# Substitutions in a minibinder against ribosomal silencing factor RsfS

A helical tryptophan, with a leucine beside it, marks the binding site on ribosomal silencing factor RsfS from Chlamydiota. Nearby strands add a second tryptophan and a mixture of nonpolar and acidic side chains.

Target sequence: MDPIELINIIAQIIYDKKGFNILALDVKGISSITDYLIIAEGSVERHVKAISNEIIEELKKLKEMPLQVEGRVDADWIVIDYLNVMVHLFKPEMRELYALERLWSEGKIIDLKIKVENQA

Starting binder, 68 residues: SRRRRRRRRIFIQALPHISLYRREAAALSDDVLEVPRRARRILDGYVEAAADKGEFSPEGLQEFIRQN

Predicted structure:
């Protein structure tokens, strides 16, 4: 699947599951481990875990399987590795502590195409 | 590739030590705005070195920081 298409699908799932502060970065040329980062928040550990489960379940229907999932035990930070796209889900405190967007501030912000709700 | 996959695995194991990379980066720089970039460079450097060895090691990370 096209990585940009995948990013938009993941972002929509996060949004629909009430995840927030959703950011996607193009890190080609500045990261040696992936091409794109998705960074988002859930309000508490259970919410972070629920968002991660929804991403995995919905993408499985599209035959997109993660290479690796880490952090489910504590669920204050969960990483889902989709090869060219890495998804980082945080509690708010952990997002602030890790501040990945500052580490990769040279990355290009990707405009996400999220459907907010049925339009009037 | 296998090396990129290994780097990702090690990266995930190394990232929780972010306070260590920031502390070392801050010690090397008078410019607060450069601290995140230097911290990333330290992290990336370790990940690459550990990928050559095949695995993450907390002891290896400490030694890497001490020598670099």

All structures and binding outcomes here are computed, not measured. At the start, the binder's first helix lies across the target's strands, while Arg40 on its second helix reaches the target's Leu103, Trp104 and Glu106. Each variant is made from and compared with the incumbent, the best design so far.

## 1. R22F

R22F is predicted to be a large improvement on the starting design. In the binder's first helix, Arg22 hydrogen-bonds to the backbone of target Leu97 and Tyr98, whereas Phe22 rests against target Arg102 and Leu103. Binder Leu15 also gains contact with target Trp104. Covering nonpolar surface with a ring is probably worth more here than the lost hydrogen bonds. This variant becomes the incumbent.

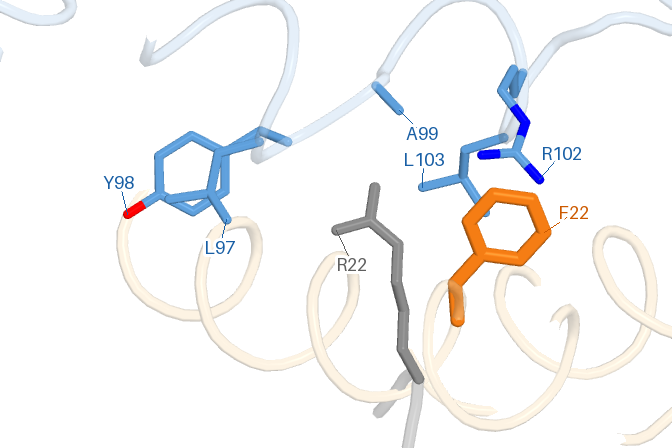
R22F, with the old side chain in gray, the new one in orange, and target Leu97, Tyr98, Arg102 and Leu103 in blue. Only one of the repeated predictions is pictured each time, with dashes for its possible hydrogen bonds; the text goes by what most predictions agree on, which may be fewer bonds.

## 2. R2E+R8F

The predicted binding outlook for R2E+R8F is positive. Binder position 2 has no stable target contact in either form. Arg8, in the first helix, gives up backbone hydrogen bonds and a salt bridge with target Asp81, and Phe8 lies across the target's strand residues Gln68, Glu70, Val79, Asp81 and Met86. Binder Arg4 gains a hydrogen bond to the backbone of target Ile33. This rearrangement may explain the gain, although neither substitution is tested alone. Both are carried forward.

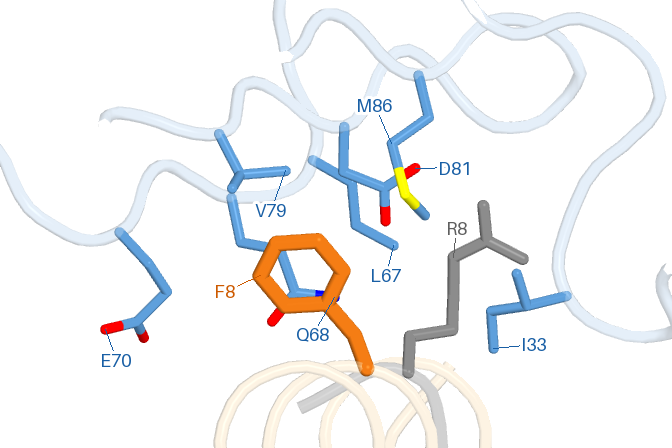
R8F beside target Gln68, Glu70, Val79, Asp81 and Met86.

## 3. F8T+R40A

Against the incumbent, F8T+R40A loses heavily on predicted affinity. Binder Thr8 hydrogen-bonds to target Asp81 but covers less of the strands. Ala40 only grazes target Ile30, Leu103 and Trp104, and lacks the arginine's hydrogen bond to the Leu103 backbone and salt bridge with Glu106. Binder Phe22 also loses its packing. With both helices affected, the loss cannot be assigned to one substitution.

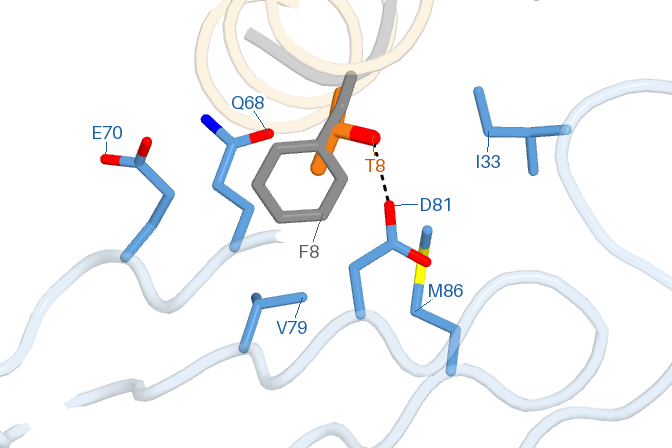
F8T beside target Gln68, Val79, Asp81 and Met86.

## 4. L15V

L15V is a large predicted regression from the incumbent. Binder Leu15, in the first helix, sits among target Trp77, Leu100 and Trp104. Valine contacts target Tyr98 but no longer reaches Trp104, and binder Phe11 loses target Ile33 and Met86. The shorter, β-branched side chain probably fills this hydrophobic patch poorly, and it is also less suited to a helix.

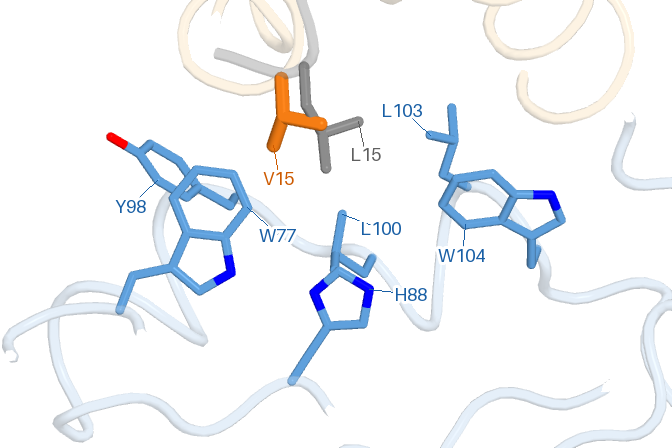
L15V among target Trp77, Tyr98, Leu100 and Trp104.

## 5. R4L+F11Y+R23A

For R4L+F11Y+R23A, the computed binding outlook is negative. Binder Arg4 forms a salt bridge with target Asp81 and hydrogen bonds to the Ile33 and Leu83 backbones, while Leu4 merely brushes target Leu67 and Leu83. Further along the first helix, Tyr11 keeps the phenylalanine's contacts, and Ala23 drops a marginal contact with target Leu97. Position 4 changes most, but its effect is not isolated.

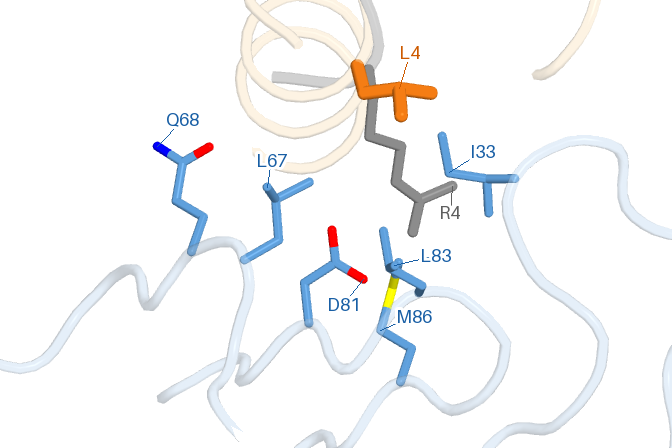
R4L near target Ile33, Leu67, Asp81 and Leu83.

## 6. R4E

The R4E variant loses to the incumbent on modelled affinity. Binder Glu4 makes only glancing contact with target Gln68 and Leu83, and the arginine's salt bridge and hydrogen bonds are gone. A carboxylate cannot donate to backbone carbonyls and is probably repelled by target Asp81. This single substitution supports a role for arginine here.

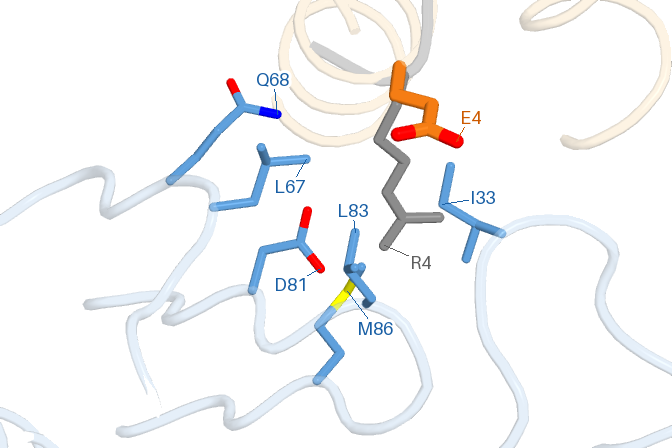
R4E near target Ile33, Gln68, Asp81 and Leu83.

## 7. I12N

I12N is predicted to be a regression in binding. Binder Ile12, midway along the first helix, lies against target Trp77 and Val79, and Asn12 retains only Val79. Binder Asp44 also loses its hydrogen bond to the backbone of target Ser32. A polar amide is likely a poor match for this nonpolar strand surface.

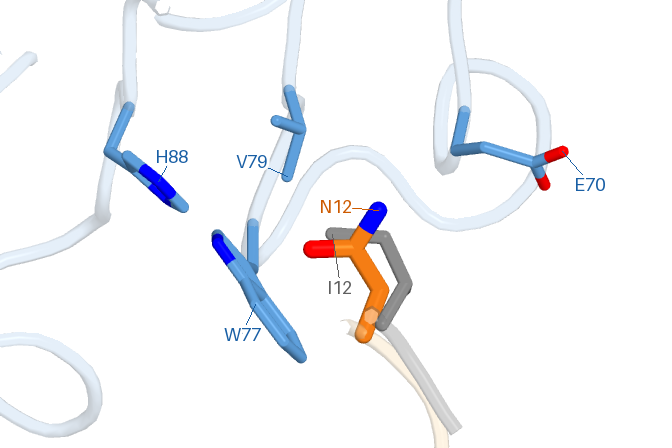
I12N beside target Glu70, Trp77, Val79 and His88.

## 8. F8R+P16R+P36S

The expected binding outlook for F8R+P16R+P36S is roughly neutral. Binder Arg8 recovers its salt bridge with target Asp81 and its backbone hydrogen bonds, but binder Arg4 loses hold of target Ile33 and Leu67, suggesting that these arginines compete. Arg16 keeps the proline's contact with target Trp77, trades away Tyr98, and bonds to Asp76 and the Trp77 backbone. Ser36, like Pro36, touches target Leu103. Gains and losses may cancel, and the incumbent stays.

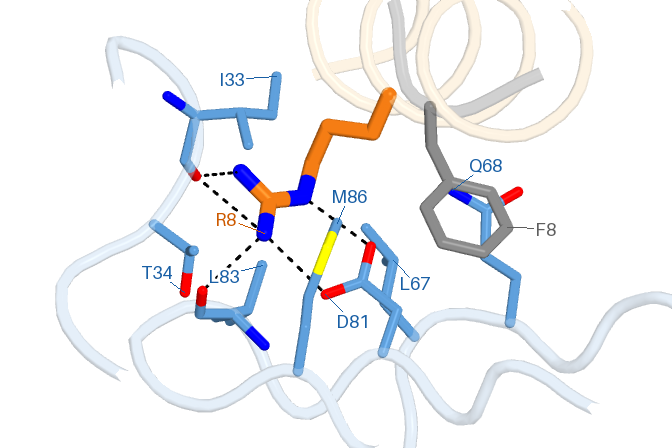
F8R near target Ile33, Asp81, Leu83 and Met86.

## 9. I12R+P16D+R37L

Against the incumbent, I12R+P16D+R37L loses by a wide margin on predicted affinity. Binder Arg12 hydrogen-bonds to the backbone of target Trp77 but leaves Val79. Asp16 exchanges packing against target Trp77 and Tyr98 for a hydrogen bond to Tyr98. In the second helix, Leu37 still touches target Glu106 but cannot form the arginine's salt bridge. Lost nonpolar packing and the lost ion pair could both contribute.

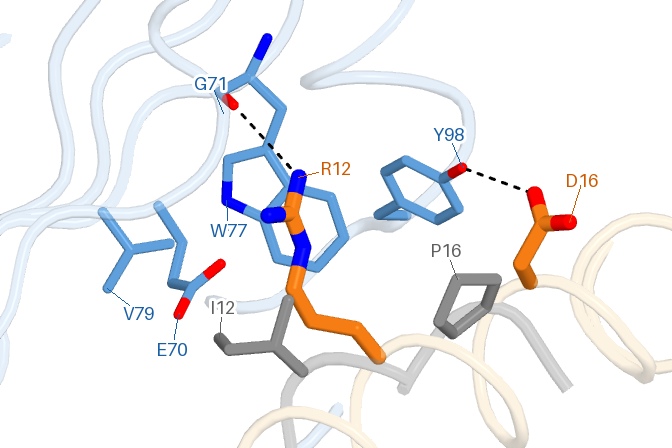
I12R+P16D beside target Trp77, Val79 and Tyr98.

## 10. R4G+R40W

R4G+R40W is a large computed regression. It removes the binder arginines that pair with target Asp81 and Glu106 and bond to the target backbone. The variant cannot be placed reliably on the target, so its new contacts are unknown. Losing a polar anchor from each helix at once is a plausible cause.

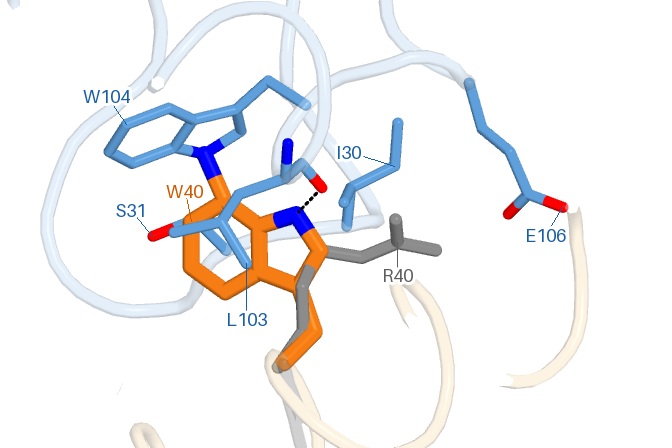
R40W with target Ile30, Leu103, Trp104 and Glu106.

## 11. R37Y

The modelled binding outlook for R37Y is negative. Binder Arg37 lies against target Glu106 and forms a salt bridge with it, whereas Tyr37 finds no lasting contact. A flexible, positively charged side chain appears to suit this acidic loop residue better than a neutral ring.

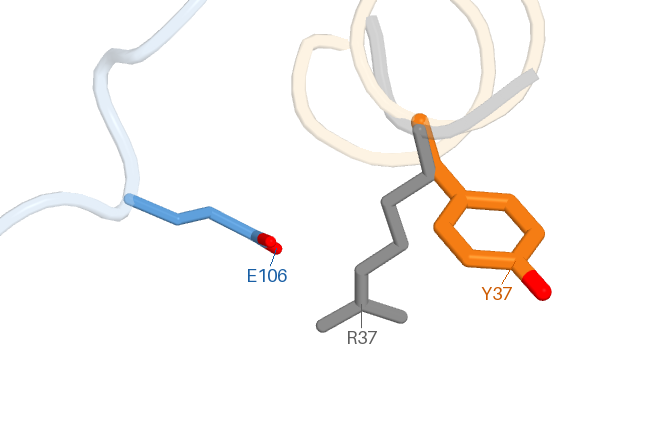
R37Y with target Glu106.

## 12. R40Y

The R40Y variant roughly ties with the incumbent on predicted affinity. Binder Tyr40 preserves the packing against target Ile30, Leu103 and Trp104, and a hydrogen bond to Glu106 replaces the salt bridge. The bond to the target's Leu103 backbone is lost. A large side chain with a polar tip seems sufficient here even without a charge. The incumbent keeps Arg40.

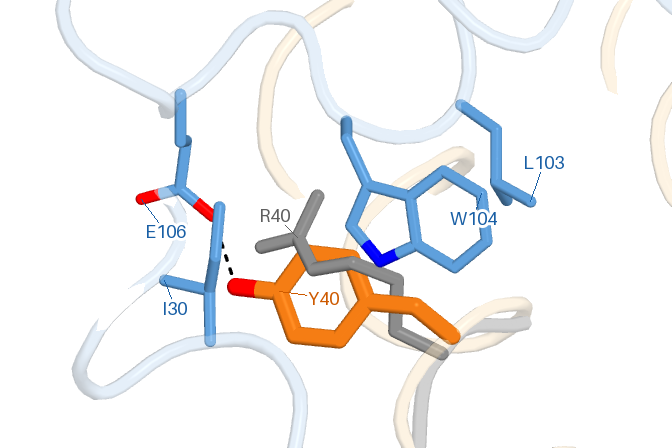
R40Y among target Ile30, Leu103, Trp104 and Glu106.

## 13. R40M+D44K

R40M+D44K is predicted to be a large step back from the incumbent. Binder Met40 still contacts target Leu103 and Trp104, but loses Ile30 and the arginine's polar bonds. One helical turn away, Lys44 touches target Ser32 without the aspartate's hydrogen bonds to its side chain and backbone. Packing alone may not replace these bonds, though each substitution's share is unknown.

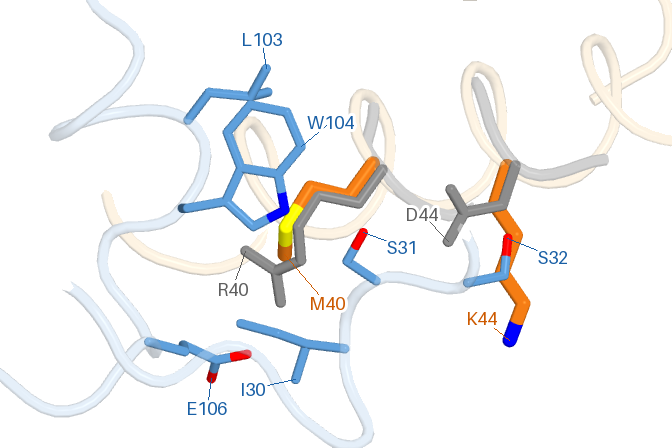
R40M+D44K near target Ser32, Leu103, Trp104 and Glu106.

## 14. S1I

For S1I, the predicted binding outlook is strongly negative. Ser1, in the loop at the binder's N-terminus, only skims target Leu67, while Ile1 packs against it. The contacts do not explain the result. Serine often caps the start of a helix, so an effect on the binder's own structure is possible.

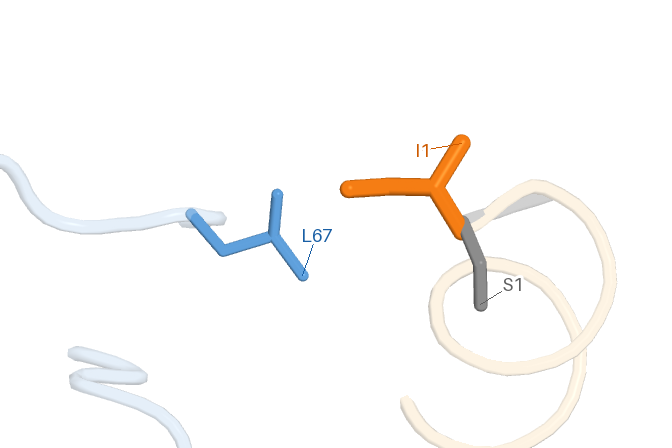
S1I beside target Leu67.

## 15. R4L+F8R+L33E

Against the incumbent, R4L+F8R+L33E loses on computed affinity. Binder Leu4 gives up the bonds to target Asp81, Ile33 and Leu83, although Arg8 bonds to those same residues. In the binder's second helix, Glu33 loses the leucine's contact with target Glu106, perhaps through charge repulsion. Binder Leu15 also parts from target Leu100. The bonds made by Arg8 apparently do not offset the combined losses.

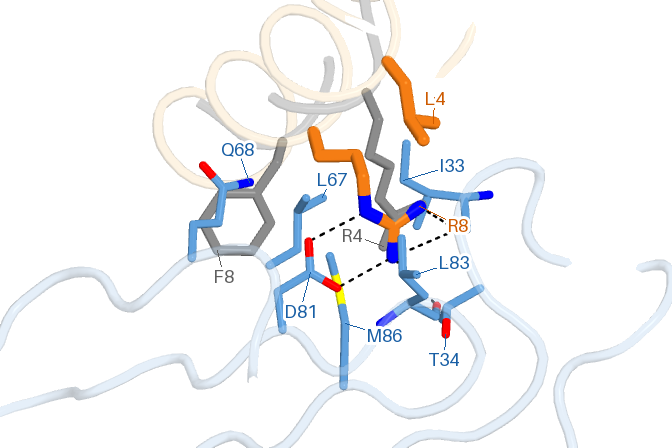
R4L+F8R near target Ile33, Leu67, Asp81 and Leu83.

## 16. R5Y+F8G+P36A

R5Y+F8G+P36A is a predicted improvement on the incumbent. Binder Tyr5 keeps the arginine's packing against target Leu67 and Gln68 and adds a backbone hydrogen bond to Gln68. Gly8 has little contact with the target, but binder Ile12 now reaches target Glu70 and Met86, which Phe8 previously covered. Ala36 retains contact with target Leu103 and may suit the second helix better than proline. No single substitution can be credited, and all three are kept.

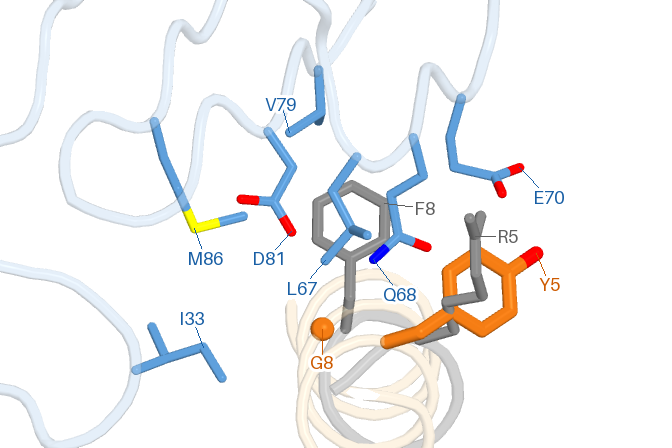
R5Y+F8G beside target Leu67, Gln68, Glu70 and Met86.

## The best design and what the target favors

Variant 16 is the best design, with predicted binding far better than that of the start. Relative to the start it carries R2E+R5Y+R8G+R22F+P36A, and its interface is modelled with confidence.

Final sequence: SERRYRRGRIFIQALPHISLYFREAAALSDDVLEVARRARRILDGYVEAAADKGEFSPEGLQEFIRQN

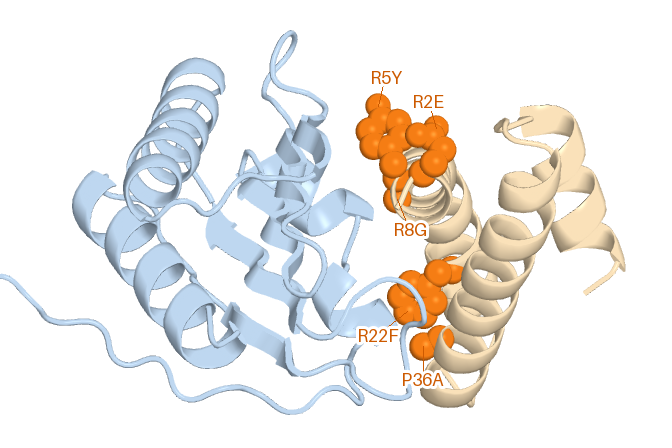
The final complex, with the target in pale blue, the binder in pale orange, and side chains that differ from the start as orange spheres.

The predictions favor a nonpolar face on the binder's first helix. Ile12 covers target Trp77 and Val79, Leu15 reaches both target tryptophans, and Phe22 lies on target Arg102 and Leu103. Binder Phe11 completes this face, although it is never varied alone. Position 8 is more permissive: improved variants contain either phenylalanine or glycine, the latter together with Tyr5 and Ala36.

Around that face, the predictions favor matched polar partners: binder Arg4 for target Asp81 and the nearby backbone, and binder Arg37 for target Glu106. Position 40 accepts arginine or tyrosine, each of which covers target Leu103 and Trp104 while bonding to Glu106. Binder Asp44 pairs with target Ser32, though the evidence for its value comes from a combined variant.

The predictions argue against shortening binder residue 15, making residue 12 polar, placing an acid at position 4, or replacing Arg37 with tyrosine or Ser1 with isoleucine. Variants with alanine, methionine or tryptophan at position 40 also fare poorly, always alongside another substitution.